# Designing a helical minibinder against a Bacillota pseudouridine synthase

The target is a pseudouridine synthase from Bacillota, a member of the enzyme family that converts uridine to pseudouridine in RNA.

Target sequence: MERLQKVIAASGYTSRRKAEELIKQGKVAVNGIVVTELGTKVSKKDTITVNGQAIKKEEHEYYLFYKPKQVITSMHDEKGRKTVADYFTDVDKRVYPVGRLDWDTTGALIMTNDGEFANLMMHPSSHLPKIYYASLDGILLQREKRELEKGIYLDGVKTLPCEIVIRGVDEEHKTTMIAIRLIEGKNRQIKKMFEAVGHPVKRLHRLAIGDIEVTGLAPGEYRPLKIKEVRVLRAKALENKQKQAKAKKQNKKKYQAKKKISA

Starting binder, 84 residues: ERLRRRIRRLLRFRALARRLFRRFVRTGRVRAALRAFLRLFFRALALYRLSGNPSRAERVFGRFYEAFIFFELWFEDRLEREER

This is the structural model for those sequences.
Amino acid sequence: MERLQKVIAASGYTSRRKAEELIKQGKVAVNGIVVTELGTKVSKKDTITVNGQAIKKEEHEYYLFYKPKQVITSMHDEKGRKTVADYFTDVDKRVYPVGRLDWDTTGALIMTNDGEFANLMMHPSSHLPKIYYASLDGILLQREKRELEKGIYLDGVKTLPCEIVIRGVDEEHKTTMIAIRLIEGKNRQIKKMFEAVGHPVKRLHRLAIGDIEVTGLAPGEYRPLKIKEVRVLRAKALENKQKQAKAKKQNKKKYQAKKKISA
Amino acid sequence: ERLRRRIRRLLRFRALARRLFRRFVRTGRVRAALRAFLRLFFRALALYRLSGNPSRAERVFGRFYEAFIFFELWFEDRLEREER
């Protein structure tokens, strides 16, 4: 839900101040009904007309990008380093990354101009599963694997459970290859997790975000997300966010009940 | 018919990747092996794209893709040690 004058200004029709004037003058209608209240909020489903003209809704675009190594996840770099923006010069609309991958991390990165979608995907409670492939220094022990899967404390906070599969071991060069499935993505979490058990990550590749894999792309390539892919990602994130909100309410009730019982 | 030929070629590229890995281990020529593997990967990718990405081709290529990524990650570590 957005303020009506903000939506009008974002469409490029006029400035925000001018949009407020038009609303007060009764020149703006929402779903065919004239609106003069500046506090009015509208959704994407609402049809907005100004002086009888329907304002142009911004068309949202969604891309899956295979971020190559040695590329910064930003739109600008003052030092002139290669950024993800350099790979989207052929796209008319300005798209930006959803979340980040480190400079030397490769793989799946969503690019979009839909700010609401981007915020949802990045929200901590969205719990979208991500699958990574990693090479580790040393030989990962089964005990260490189980410890990481249950969760460990990083910076005073316990990591959520995850799944780790050992895909290969090179005894000669003391390297372990793994796949790991996470539903959270705190800052540098995978690297911190493995460093904490003595097996620093050497290389990291993000294969998938939800059900969306970079399989079929080469490094530096992108493709449009299918409408079904966007819908599924949004639905999963919203469902998970709602579940987390209910769980927080439940925990508050338990905590308050425990305080009443304690003498 | 075209799809069957493309799937068979994808399976052949997967087998070639395994042979390339064994050759790399035997010879230790890391940079040459990486270049050959990258050429094979991009040829396999092109064949996969020509298939129209049906579920069968996607499944076959997905296993090859996984092997390629782990192979690449392993090679990068090997290259760093060689430069020491």

The site spans several target strands, which carry Y66, Y133, R167, M177 and K202 through H205, and neighboring loops, which carry K69, H173 and V214 through P219. The binder meets it with helices 2 and 3.

Every structure and binding outcome here is computed, and none comes from an experiment. Each variant is built on, and compared with, the best design so far, called the reference.

## 1. L45→I and E76→D

The L45→I, E76→D variant is predicted to bind the target worse. In the reference, L45 on helix 2 rests against target G216, and E76 on helix 3 forms salt bridges with target K69 and R203. Isoleucine branches closer to the backbone, and aspartate keeps the charge with a shorter reach. The variant's placement on the target is too uncertain to read new contacts from, so the cause stays open. Neither mutation is kept.

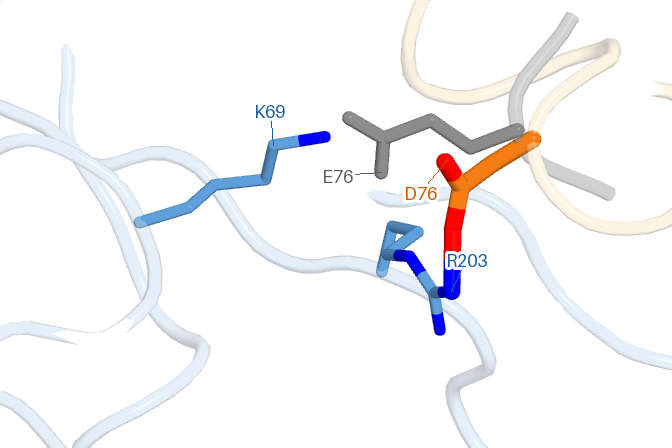
E76→D beside target K69 and R203, with the old side chain in gray, the new one in orange and target residues in blue. The close-ups each come from a single predicted structure, whose polar contacts are dashed; the text goes by what most predictions agree on, which may be fewer bonds.

## 2. F42→Y and F70→N

With F42→Y and F70→N, binding drops in the model. Binder F42 originally touches target A218, while F70 lies across target Y133, R167, M177 and I178. The variant cannot be placed reliably. A small, polar asparagine plausibly covers that largely greasy patch poorly, though this pair does not separate the two mutations. Both are discarded.

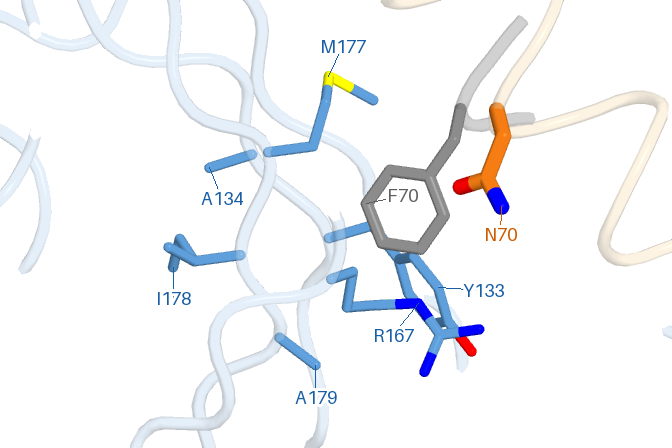
F70→N with target Y133, R167, M177 and I178.

## 3. F41→Y and E76→T

The F41→Y, E76→T variant keeps about the same predicted affinity. Binder F41 has no stable contact, whereas Y41 hydrogen-bonds to the backbone of target L217. T76 gives up the salt bridges but hydrogen-bonds to target K69 and still leans on R203. Binder R81 also loses its hydrogen bond to the backbone of target H173. Gains and losses may cancel, or may each be small. The reference stands.

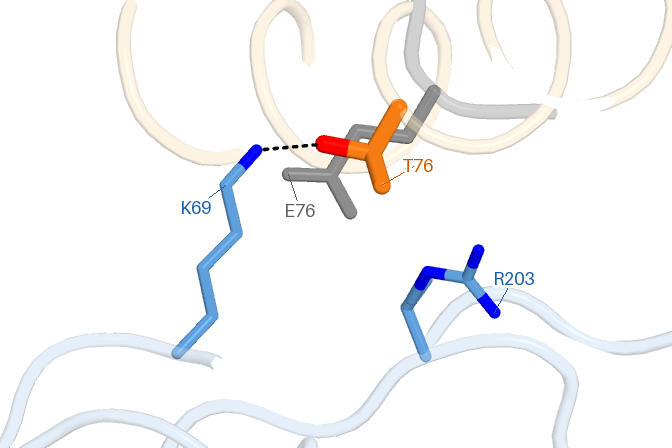
E76→T with target K69 and R203.

## 4. F42→Y and E58→R

Following F42→Y and E58→R, modelled affinity increases. Y42 sits against target A218 just as phenylalanine does. On helix 3, E58 has no lasting contact, but R58 forms a salt bridge with target E213. Turning a like charge into an opposite one is an appealing explanation, although it is not isolated here. The tolerance of Y42 also points to F70→N as the likelier problem in variant 2. This variant becomes the reference.

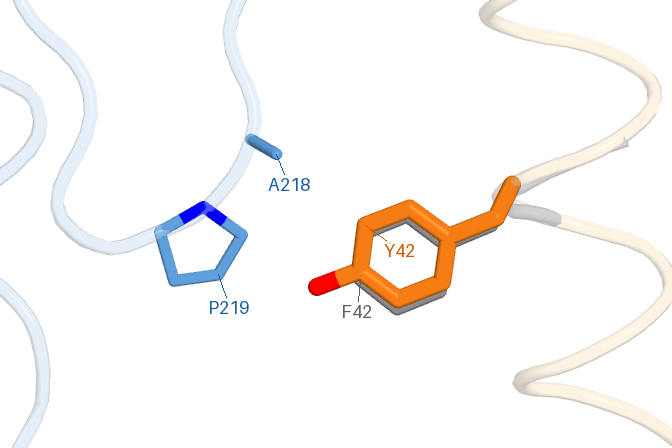
F42→Y with target A218 and P219.

## 5. R35→A and R81→E

Predicted affinity after R35→A and R81→E is essentially unchanged. Binder position 35, on helix 2, stays out of the interface with either residue. R81 lies against target H173 and hydrogen-bonds to its backbone, but it is also near the like charge of target K202. E81 removes that repulsion and only grazes H173, which may be an even trade. Neither mutation is adopted.

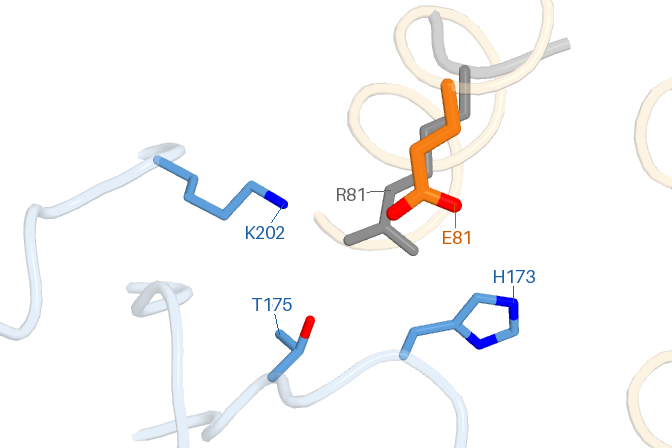
R81→E with target H173, T175 and K202.

## 6. Y65→H and R78→Q

The Y65→H, R78→Q variant is expected to bind about equally well. Binder Y65, on helix 3, nestles among target Y66, L207 and T215 and hydrogen-bonds to H205. The smaller histidine retains only Y66. Q78 still touches target H173 but lacks arginine's hydrogen bond to it. The contacts do not explain why these losses cost so little. The reference stays as it is.

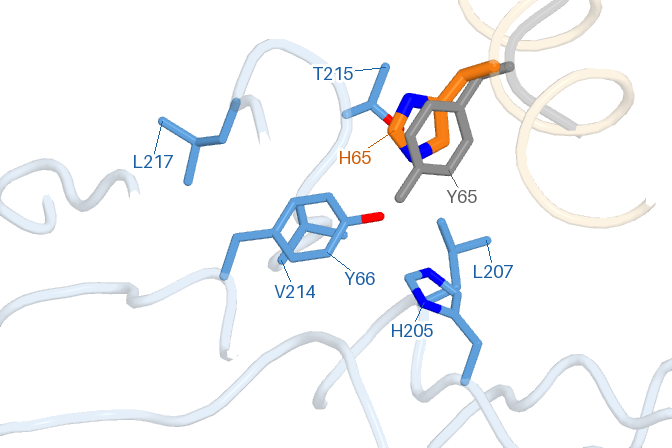
Y65→H with target Y66, H205, L207 and T215.

## 7. Y65→H and F70→M

With Y65→H and F70→M, computed binding holds steady. This time H65 retains only target T215. M70 covers target Y133, R167 and M177 as phenylalanine does, but misses I178, and binder E66 gains a hydrogen bond to target Y133. Set beside variant 2, this suggests that position 70 needs hydrophobic bulk more than it needs a ring. The pair is not carried forward.

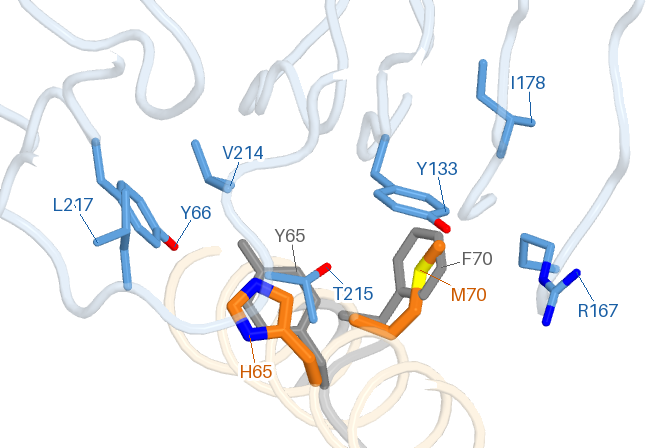
Y65→H and F70→M with target Y66, Y133, R167, I178 and T215.

## 8. E76→L

The E76→L variant retains its predicted affinity. Leucine stays against target K69 but cannot form salt bridges with K69 or R203. Meanwhile, binder Y65 moves its hydrogen bond from target H205 to the backbone of V214. With both threonine and leucine tolerated, the charge at 76 appears dispensable, so weakened salt bridges are an unlikely explanation for variant 1. The reference keeps E76.

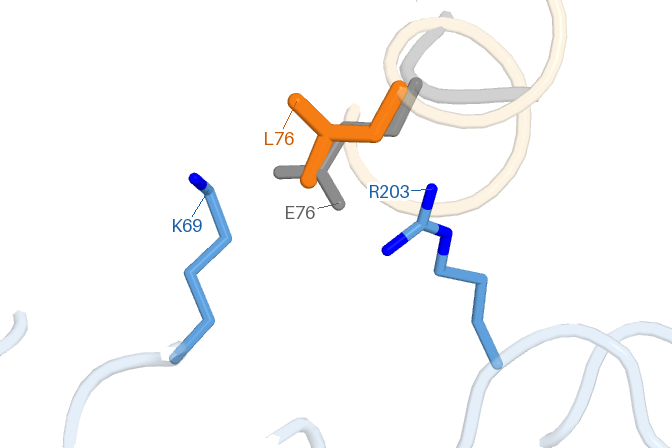
E76→L with target K69 and R203.

## 9. L73→F

Following L73→F, the binder's computed affinity rises. L73, on helix 3, contacts target Y133, A134 and R203. Phenylalanine keeps these and extends to S135, M177, L204 and H205, so the broad ring seems to fill space on the strands that leucine leaves open.

Binder Y65 also gains a hydrogen bond to target Y66 and settles against Y133 and H205. Binder W74 and D77 lose their packing with target M177 and K202, respectively. As the only mutation, L73→F earns the credit, and it enters the reference.

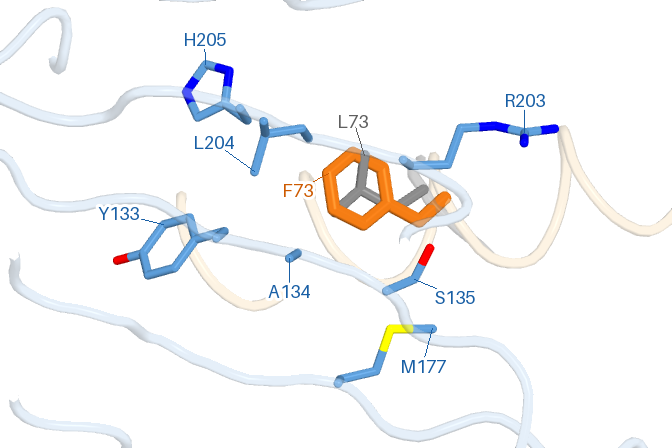
L73→F with target Y133, A134, S135, M177, R203, L204 and H205.

## 10. N53→D

Modelled affinity after N53→D stays level. This binder loop position has no persistent target contact as either residue, so the added charge probably has little to act on. Binder Y65 slips off target Y133 at no evident cost. N53 remains.

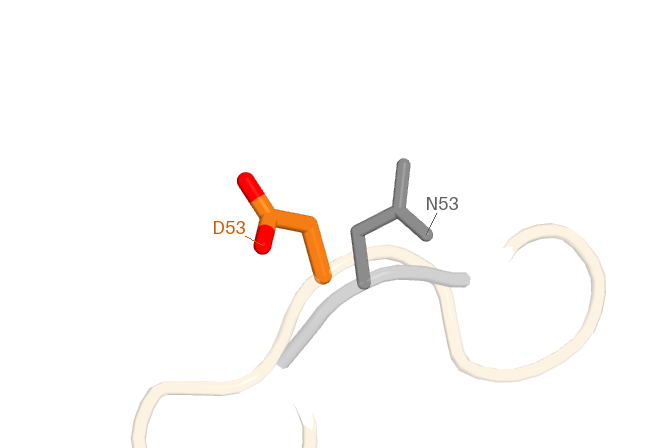
N53→D, with no target residue close enough to be drawn.

## 11. L47→T and W74→Y

The L47→T, W74→Y variant is predicted to bind better. Position 47, on helix 2, makes no stable target contact before or after. Binder W74 hydrogen-bonds to target D170, whereas the smaller Y74 merely brushes D170, H173 and M177. Binder Y65 again loses touch with target Y133. These contacts do not account for the gain, and neither mutation can claim it alone. Both join the reference.

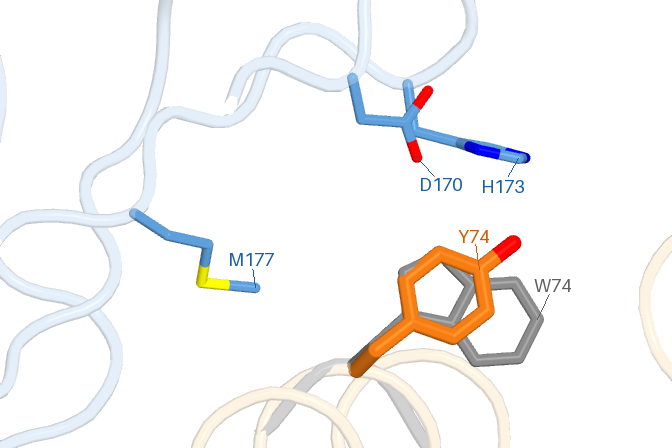
W74→Y with target D170, H173 and M177.

## 12. R5→E and R81→E

With R5→E and R81→E, binding rises in the model. Position 5, on helix 1, is outside the interface with either charge. In this reference, R81 has lost its hold on target H173 yet remains near K202, so E81, which only skims H173, may relieve repulsion while sacrificing little. That could explain the difference from variant 5, but R5→E may contribute too.

Elsewhere, binder F41 and Y74 settle on target A218 and H173, respectively. Binder F73 leaves target H205, and R78 moves near the like charge of K202. Both mutations are kept.

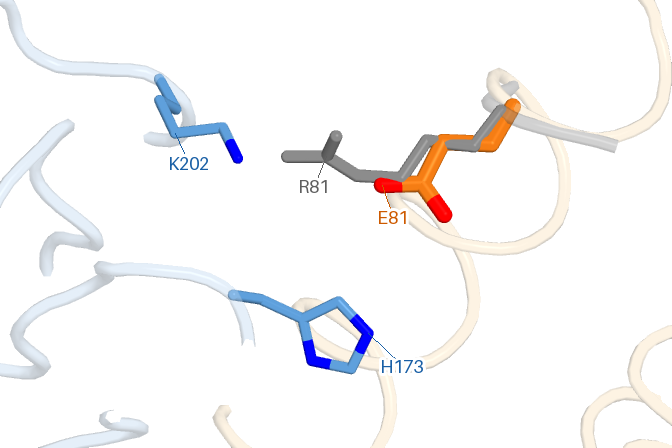
R81→E with target H173 and K202.

## 13. A44→G

The A44→G variant suffers a large loss of predicted affinity. Neither residue has a stable target contact, but glycine favors helices much less than alanine does, and it may loosen helix 2 beside the residues that face the target. Consistent with this, binder F41 loses target A218. Binder Y65 also loses its hydrogen bond to target Y66, while F73 regains H205. The reference keeps A44.

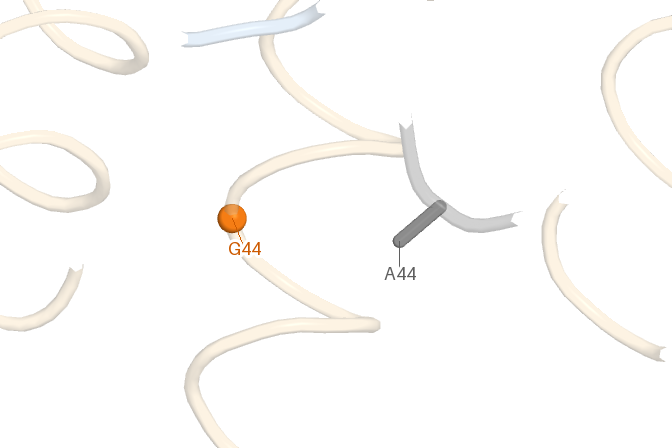
A44→G, with the old binder laid onto the new pose and no target residue close enough to be drawn.

## 14. Y48→F and D77→L

Following Y48→F and D77→L, modelled affinity falls sharply. Binder Y48 rests on target G216, and without the hydroxyl, F48 has no lasting contact. Binder D77 forms salt bridges with target K202 and R203, whereas L77 only leans on K202. Binder F73 trades target M177 for H205, and R78 moves away from K202. Removing an acid from this basic patch is a plausible cause, but Y48→F may share the blame. Both are dropped.

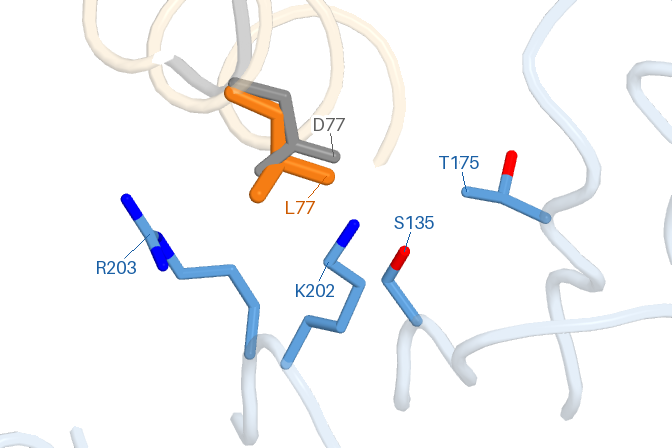
D77→L with target S135, T175, K202 and R203.

## The resulting design

The best design is variant 12, which carries R5→E, F42→Y, L47→T, E58→R, L73→F, W74→Y and R81→E. It is predicted to bind far better than the starting binder, and its interface is modelled with confidence.

Final sequence: ERLRERIRRLLRFRALARRLFRRFVRTGRVRAALRAFLRLFYRALATYRLSGNPSRARRVFGRFYEAFIFFEFYFEDRLEEEER

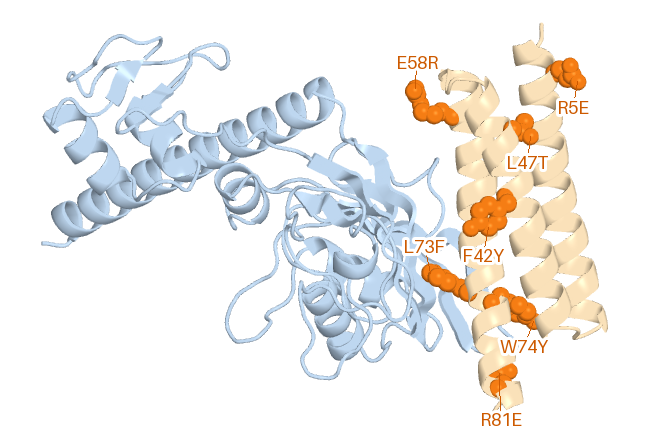
The final complex, with the target in pale blue, the binder in pale orange and side chains that differ from the start as orange spheres.

## What this target wants from a binder

The predictions favor a hydrophobic face on helix 3, laid over the target strands around Y133 and M177. Phenylalanine at binder position 73 is the clearest single gain. Next to it, I69 covers target Y133 and H205, and position 70 accepts phenylalanine or methionine, while asparagine looks unsuitable. Y65 reaches widely across the site, though histidine is tolerated.

Around this face, the favored design pairs opposite charges: binder E66 with target R167, D77 with K202 and R203, and E80 with R203. The acid at 77 looks worth keeping, while the one at 76 is replaceable. Glutamate at 81, tyrosine at 74 and arginine at 58 each have support only as part of a pair, and the R58 salt bridge is not among the final contacts.

On helix 2, the models place F41, Y42, L45 and Y48 against target G216 and A218, with R49 bonding to the G216 backbone and to E221. They weigh strongly against glycine at 44, and against removing the Y48 hydroxyl and the D77 charge together. The combination of L45→I and E76→D is also best avoided.